# Fitting an antibody to a surface of grease and charge

How does an antibody hold a patch of helices and loops where hydrophobic side chains lie among charges of both signs? Covering a greasy surface pays, but stripping water from a nearby charge has a cost. That is our problem on N(4)-acetylcytidine amidohydrolase from Yersinia pseudotuberculosis serotype IB.

Here is the target: MNREITFFGRFEADILADRKTITIRDSSESDFRSGEVLRVCRNEDGVFFCHIKVKSVTPVTLDGLSERHAEQENMSLDELKKVIKAIYPGLDRFYVIEFTRC

And here is our starting antibody Fv: VH: QITLKESGPTLVKPTQTLTLTCTVSGFSHTVYNDNWIRQPPGKALEWLGVIAYNGYKAYNAAFMSRLTITKDNSKNQVVLTMNNMDPVDTATYYCARRDRDSGLYTALYWGQGTLVTVSS VL: DIQMTQSPSSLSASVGDRVTITCKASQDISYWLAWYQQKPGKAPKLLIYDASKRLTGVPDRFSGSGYGTDFTFTISSLQPEDIATYFCQQAYDEPLTFGQGTKLEIK

Computed backbone of the complex, before any changes:
């Protein structure tokens, strides 16, 4: 049985169109493995909308986020850092989960 | 849908300590932060502070000397404690949540609020 | 602290009118702005987040725009049930701060 990962519904279109190809999570969601297939569900209602295959899980600090990460998140780098700080206040250890839709 | 509900005393005497409890029910996600916000009658909302899922806390500097926010995960509760209440602290007190992946990190889900009157 | 200045403080309009409310931030807050409707005796209800995105289920007569310091909230055709106070909120930095509100009444 595939493990699940959730995204807010506003990201559904970006994920389905391959505009969002990474997600950045704290350590509680850092044990996914390369090649693992995940069920993707909307955060609001738990409704499944696609599968993704994990390509890599890479540790990063806030200052270590790059323009490439921002491109893969479909936002500017300044925006990405603000979002991460808002979601994970007080943390500086994150994991970039790179994935492809499958 | 999550629901947030504030409970506690509605009348407090000057100098007493206020304790309010926010109870969260319904399906909730694992990454969130919970805020306490108050609204004095006829005035703008004032942010008091936040407690996040990971234990992070921050308080408005104007209130931090007398304010404590804690949580009780076994009861899905967030607790506001505010010492040395004064009549100017009369307000409706709200708890409100932001969560990850909601896309609503610029916005809050609000409880119904509870009016606390501080008078002798 | 980021100050949010909202205008007008009150507004009276007729059913069917276009209503515009503005909110100005004391510093650049990018798109980190939300608009709420608060009816008498009720908690704030979210209408617009990320400056311009309408929450699912919110009627399309409600809209928002802006970036940086100047933001606009619009009701394209006022309805009787839109009587409320409307206010903005920034989420760019702590402390979170709010506009003082615009009380909207129907003539």
């Amino acid at each position: 049985m595939n493990r699940e990962i959730t995204f807010f519904g506003r990201f559904e279109a970006d994920i389905l169109a391959d505009r969002k190809t990474i997600t950045i999570r704290d350590s509680s969601e850092s044990d996914f493995r390369s090649g693992e297939v995940l069920r993707v569900c909307r955060n609001e209602d738990g409704v499944f909308f696609c599968h993704i295959k994990v390509k890599s899980v890479t540790p990063v600090t806030l200052d270590g986020l790059s323009e490439r990460h921002a491109e893969q998140e479909n936002m500017s780098l300044d925006e990405l850092k603000k979002v991460i700080k808002a979601i994970y206040p007080g943390l500086d250890r994150f994991y970039v989960i790179e994935f492809t839709r499958c | 849908q999550i629901t947030l509900k504030e409970s506690g005393p509605t009348l407090v005497k000057p100098t007493q300590t206020l304790t309010l409890t926010c109870t969260v029910s319904g399906f909730s996600h694992t990454v969130y932060n919970d805020n306490w916000i108050r609204q004095p009658p006829g005035k703008a909302l004032e942010w008091l502070g936040v407690i996040a899922y990971n234990g992070y806390k921050a308080y408005n500097a104007a209130f931090m000397s007398r304010l404590t926010i804690t949580k009780d995960n076994s009861k899905n509760q967030v607790v506001l404690t505010m010492n040395n209440m004064d009549p100017v602290d009369t307000a409706t007190y709200y708890c409100a949540r932001r969560d990850r992946d909601s896309g609503l990190y610029t916005a809050l889900y609000w409880g119904q609020g509870t009016l606390v009157t501080v008078s002798s | 602290d980021i100050q949010m200045t909202q205008s007008p403080s009150s507004l009276s309009a007729s059913v069917g009118d276009r209503v515009t409310i503005t909110c100005k931030a004391s510093q650049d807050i990018s798109y980190w702005l939300a608009w709420y409707q608060q009816k008498p005796g009720k908690a704030p209800k979210l209408l617009i987040y990320d400056a311009s995105k309408r929450l699912t289920g919110v009627p399309d007569r409600f809209s928002g725009s802006g970036y940086g310091t100047d933001f606009t909230f619009t009701i394209s055709s006022l309805q009787p049930e839109d009587i409320a106070t409307y206010f903005c909120q920034q989420a760019y930095d702590e402390p979170l701060t709010f506009g003082q509100g615009t009380k909207l009444e129907i003539k």

All the structures and outcomes we discuss are computed predictions, with no binding measured. Binder residues carry H: or L: for the heavy or light chain, numbered sequentially along each, and target residues have no prefix. Each candidate is made from the current lead and compared with it.

## 1. D to S at position H:101

We begin in the third heavy-chain loop, where H:D101 rests against F8. Serine is probably inferior by the score, so we keep the starting design. It touches F8 and E44, but the binder shifts, and H:V31 and H:Y53 leave Y88. Those losses may outweigh the gains.

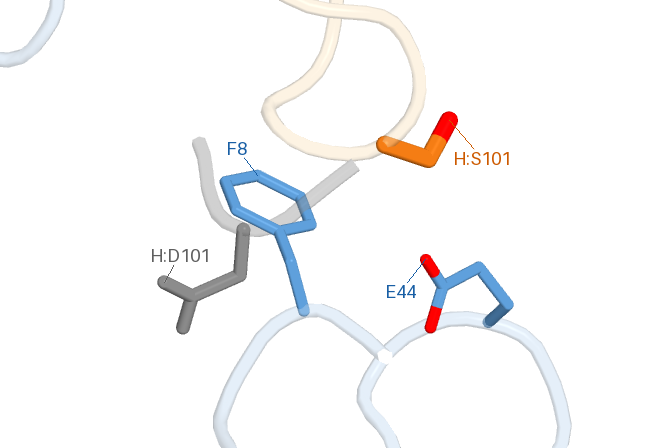
D to S at position H:101 beside F8 and E44, with the old binder laid onto the new pose, the old side chain gray, the new orange and target residues blue. The close-ups each come from a single predicted structure, whose polar contacts are dashed; some don't hold up in repeat predictions, and the text doesn't count them.

## 2. W to Y at position L:32

L:W32 lies across K82, V83 and A86 on a target helix. With tyrosine, the score is about level, and tryptophan stays. The smaller ring reaches only K82, though new backbone hydrogen bonds between the heavy chain's first residues and E44 may compensate.

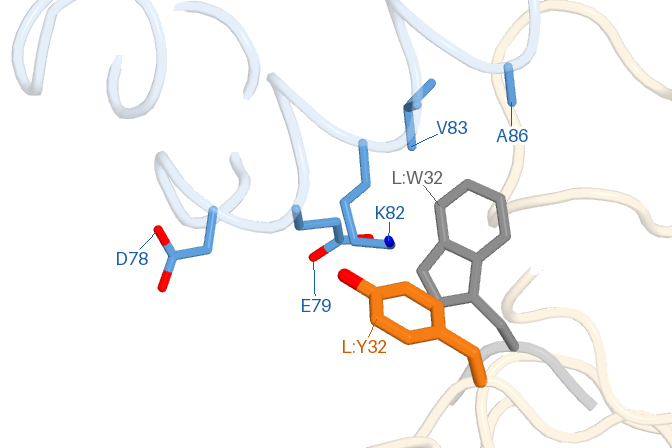
W to Y at position L:32, with D78, E79, K82, V83 and A86.

## 3. R to M at position H:100

H:R100 touches I87 and forms a salt bridge with E29, while pressing against the similarly charged R25. Methionine is superior by the score and gives us a new lead. In a shifted pose, it nestles against F8, A86 and I87, and its backbone hydrogen-bonds to R10. Covering hydrophobic surface and removing repulsion seem worth more than the salt bridge.

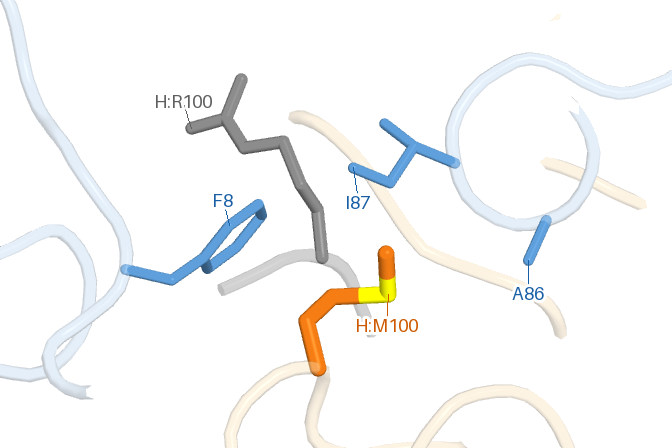
R to M at position H:100, overlaid in the new pose with F8, A86 and I87.

## 4. D to E at position L:50

L:D50 pairs its charge with R10. Lengthening the acid leaves the score essentially unchanged, and we keep aspartate. Glutamate makes the same salt bridge, suggesting that either reach will do.

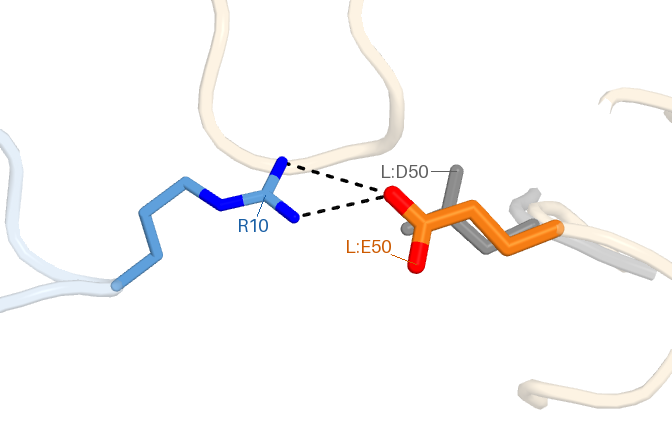
D to E at position L:50, beside R10.

## 5. L to Y at position H:104

In the current lead, H:L104 sits against K82, V83 and A86. The tyrosine candidate comes out inferior by the score. Its ring finds no lasting contact and the binder moves, so the space beside this helix may not suit a large, flat side chain.

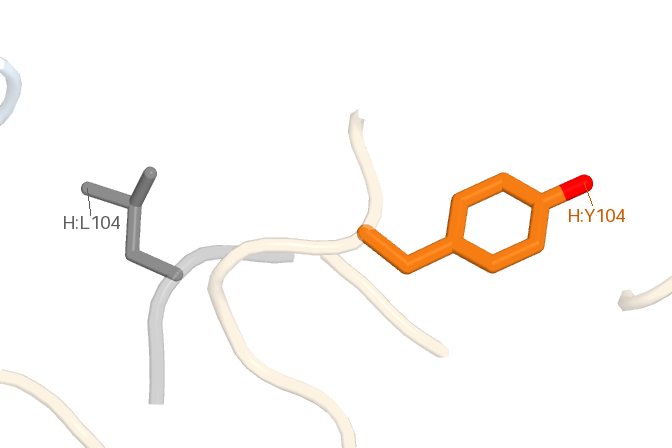
L to Y at position H:104, overlaid in the new pose, with no target residue near enough to draw.

## 6. M to I at position H:100

H:M100 covers F8, A86 and I87, with a backbone hydrogen bond to R10. By the score, isoleucine is comparable, so methionine remains. Isoleucine preserves all but the A86 contact, which suggests that hydrophobic character matters more here than exact shape.

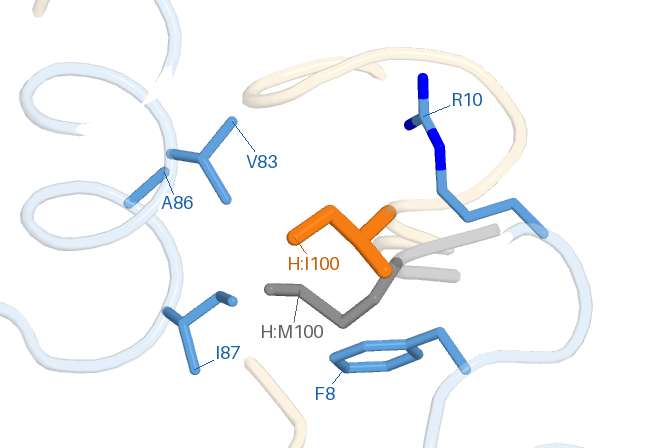
M to I at position H:100, among F8, R10, V83, A86 and I87.

## 7. V to L at position H:31

In the first heavy-chain loop, H:V31 only grazes I87. Leucine makes little difference to the score and is not kept. It reaches F8, but H:A52 leaves P89 and hydrogen bonds rearrange, so the changes may cancel.

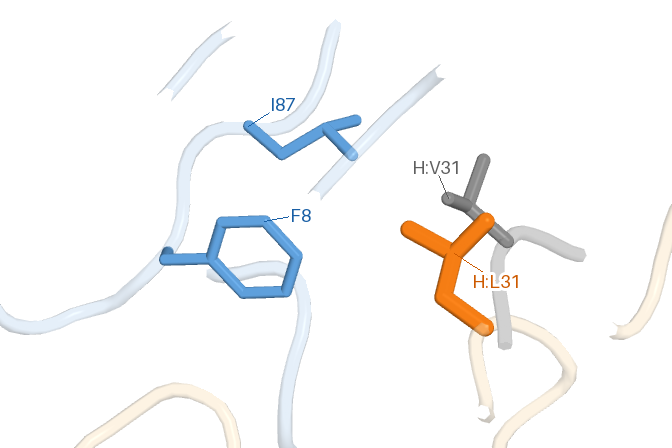
V to L at position H:31, with F8 and I87.

## 8. Y to V at position L:92

L:Y92, in the third light-chain loop, leans on K82 and hydrogen-bonds to it through the backbone. Valine roughly ties by the score, leaving the current lead in place. It still touches K82 but loses the hydrogen bond, so both ring and bond appear dispensable.

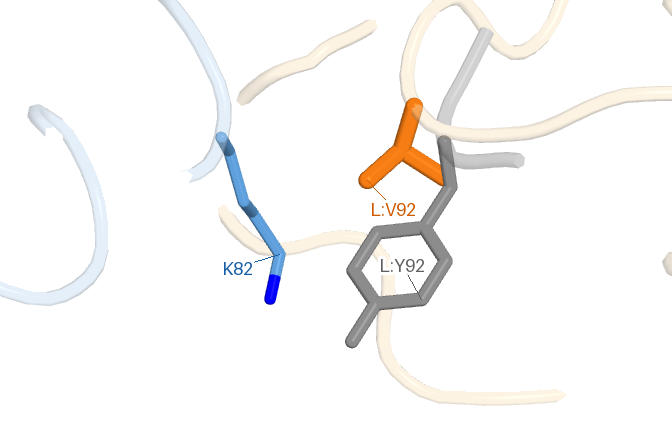
Y to V at position L:92, beside K82.

## 9. Y to D at position L:92

Now an acid replaces that same ring against K82. Again the score hardly moves, and tyrosine stays. Aspartate retains the backbone hydrogen bond and adds a salt bridge. Exposed ion pairs often gain little over contact with water, which may apply here.

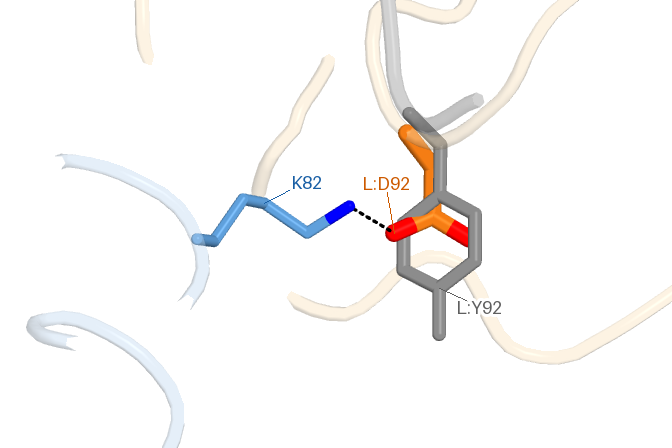
Y to D at position L:92, beside K82.

## 10. R to M at position H:98

H:R98 touches A86 and hydrogen-bonds to its backbone. This substitution is about neutral by the score and is not carried forward. Methionine has no persistent target contact, but the shifted pose lets H:Y53 bond to the I87 backbone, perhaps offsetting the loss.

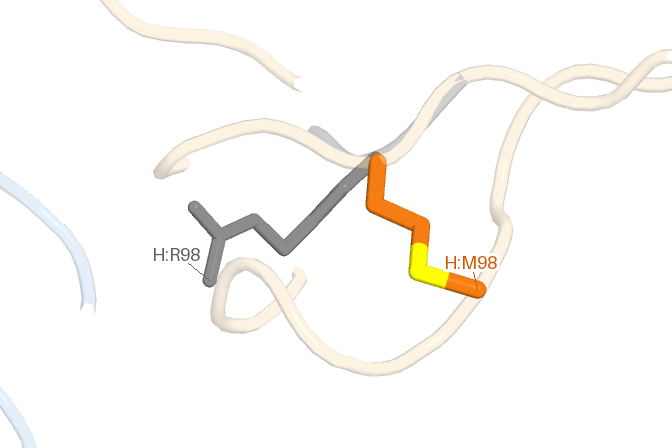
R to M at position H:98, overlaid in the new pose, with no target residue near enough to draw.

## 11. G to D at position H:103

H:G103 just brushes R10. Aspartate scores on a par with it, so we retain glycine. The pose moves, and the acid forms a salt bridge with R10 while approaching E44. Attraction to one plausibly balances repulsion from the other.

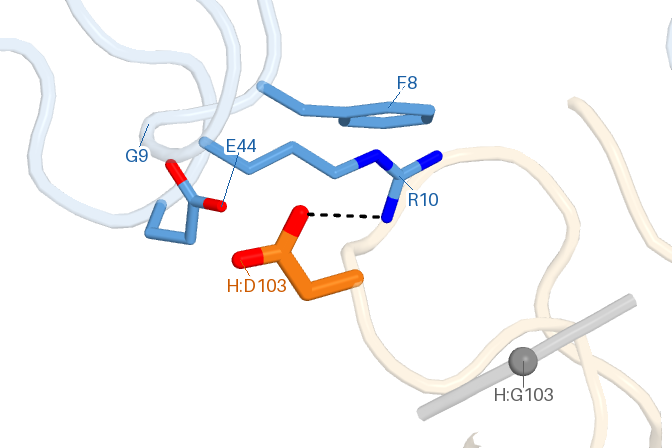
G to D at position H:103, overlaid in the new pose with F8, G9, R10 and E44.

## 12. N to V at position H:54

In the second heavy-chain loop, H:N54 hydrogen-bonds to the backbone of P89. Valine is far inferior by the score. The binder cannot be placed reliably, so we have no new contacts to read. Valine's side chain cannot make that bond, and its branching might also strain the loop.

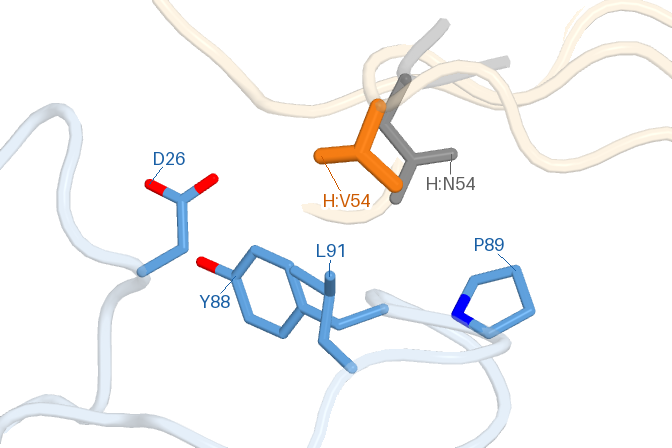
N to V at position H:54, with D26, Y88, P89 and L91.

## 13. Y to N at position L:31

L:Y31 lies against E79 and hydrogen-bonds to it. By the score, asparagine is inferior. It holds no consistent contact, and the pose shifts. Although asparagine can form hydrogen bonds, it probably lacks the reach and surface of the ring.

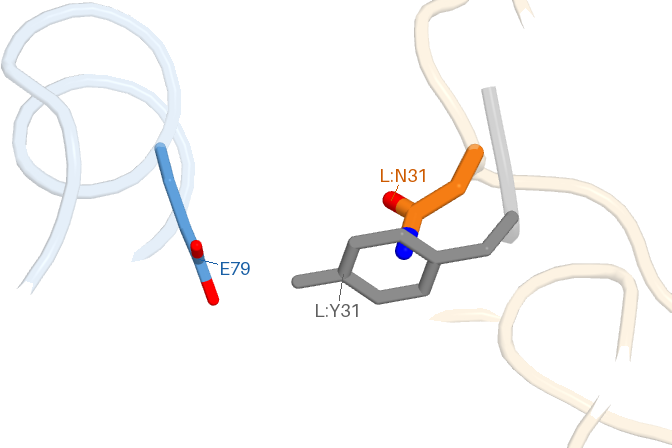
Y to N at position L:31, beside E79.

## 14. Y to E at position L:92

We return to L:Y92, with its packing and backbone hydrogen bond to K82. Glutamate proves inferior by the score. Yet it makes the same hydrogen bond and salt bridge as the tolerated aspartate. These local contacts do not explain the difference.

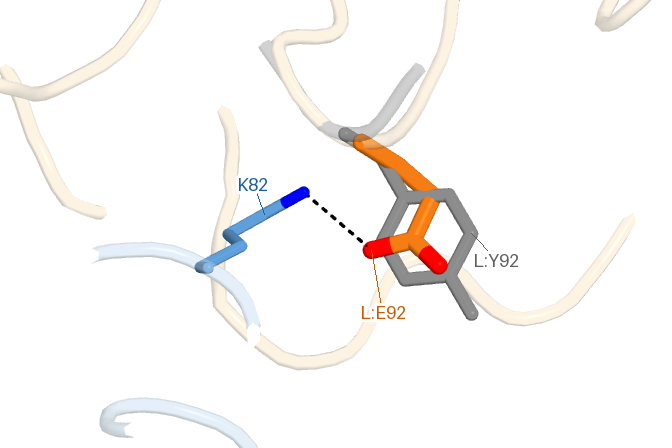
Y to E at position L:92, overlaid in the new pose with K82.

## 15. D to Y at position H:99

H:D99 sits near another negative charge, E44. Tyrosine scores much the same and is not adopted. The repulsion goes, but the ring finds no steady partner in the shifted pose. Perhaps that repulsion costs little to begin with.

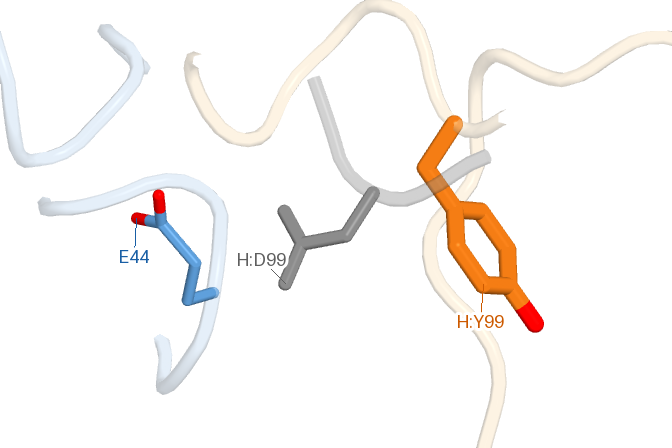
D to Y at position H:99, with E44.

## 16. T to S at position H:30

H:T30 makes only glancing contact with N43. The score shows no real change with serine, and the current lead stands. Serine hydrogen-bonds to N43, but this may merely replace a bond to water.

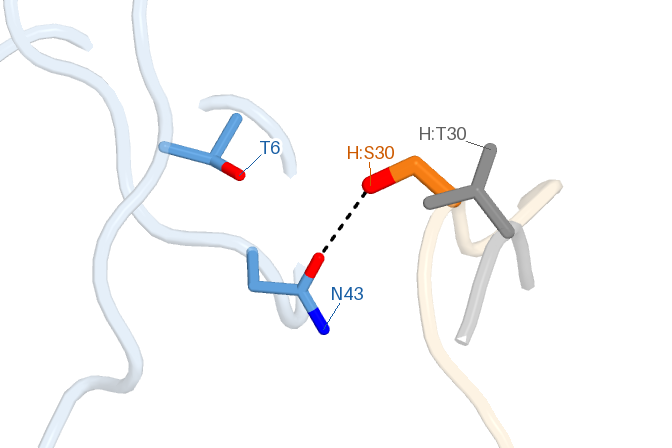
T to S at position H:30, with T6 and N43.

## 17. L to V at position H:104

Here we shorten H:L104, which meets K82, V83 and A86. The candidate is inferior by a large margin in the score, and no trustworthy pose emerges. Since the larger tyrosine also does poorly, leucine's particular length and shape seem to matter.

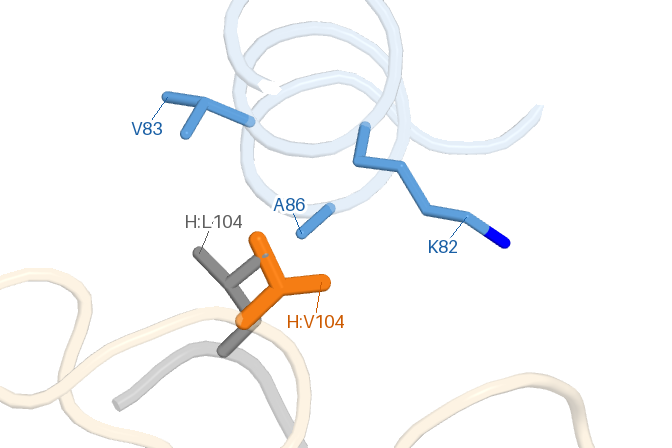
L to V at position H:104, with K82, V83 and A86.

## 18. A to F at position H:52

H:A52 offers its methyl group to P89. Phenylalanine is slightly superior by the score and joins H:M100 in the current lead. It also contacts P89, while H:V31 gains F8 and H:N33 loses its hydrogen bond to A86. Aromatic rings stack well on proline, which may explain the small gain.

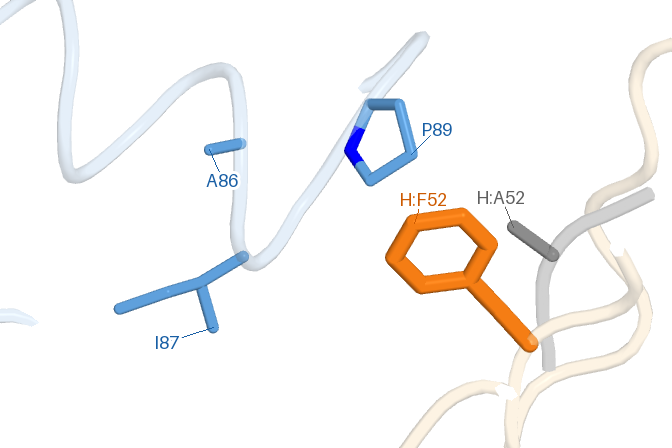
A to F at position H:52, with A86, I87 and P89.

## 19. Y to F at position H:105

H:Y105 rests on A86, and this substitution removes its hydroxyl. The result is superior by the score, and we carry it forward. The ring now meets F8, R10 and I87, while L:Y31 gains a hydrogen bond to R10. Without a hydroxyl to satisfy, the ring can probably settle more easily into hydrophobic surroundings.

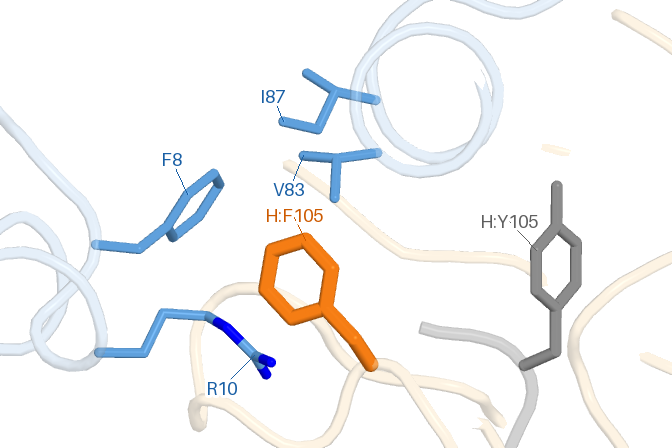
Y to F at position H:105, overlaid in the new pose with F8, R10, V83 and I87.

## What this target wants

Our best design overall is: VH: QITLKESGPTLVKPTQTLTLTCTVSGFSHTVYNDNWIRQPPGKALEWLGVIFYNGYKAYNAAFMSRLTITKDNSKNQVVLTMNNMDPVDTATYYCARRDMDSGLFTALYWGQGTLVTVSS VL: DIQMTQSPSSLSASVGDRVTITCKASQDISYWLAWYQQKPGKAPKLLIYDASKRLTGVPDRFSGSGYGTDFTFTISSLQPEDIATYFCQQAYDEPLTFGQGTKLEIK

It carries H:M100, H:F52 and H:F105. By the score it is far superior to the start, although its predicted interface is only moderately confident.

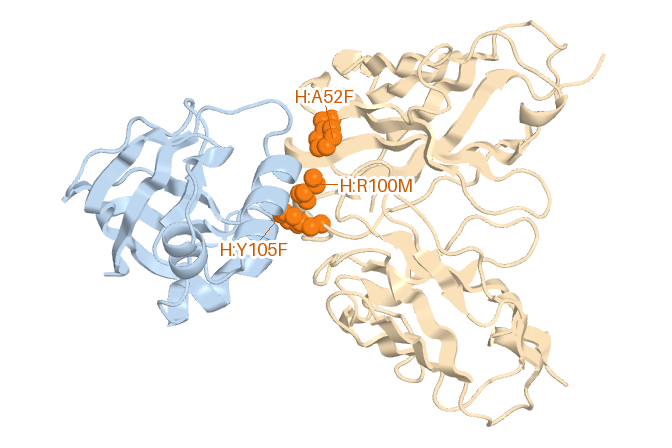
The whole final complex, with the target pale blue, the binder pale orange and side chains that differ from the start as orange spheres.

The predictions favor hydrophobic cover for F8 and I87, with methionine or isoleucine at H:100 in place of arginine, and phenylalanine at H:105 in place of tyrosine. They also lean slightly toward an aromatic ring at H:52, which joins H:Y56 against P89.

Around that center, the modelled interface has L:D50 paired with R10, L:D93 paired with K82, and L:W32 along the helix, where tyrosine is also tolerated. At L:31, the predictions prefer tyrosine to the shorter asparagine for reaching E79.

They argue against replacing H:L104 with valine or tyrosine, or H:N54 with valine, although neither residue is among the final pose's main contacts. They also disfavor glutamate at L:92, and none of the added salt bridges brings an improvement. For stronger predicted binding, then, fit nonpolar side chains to the hydrophobic patch and preserve the polar partners around it.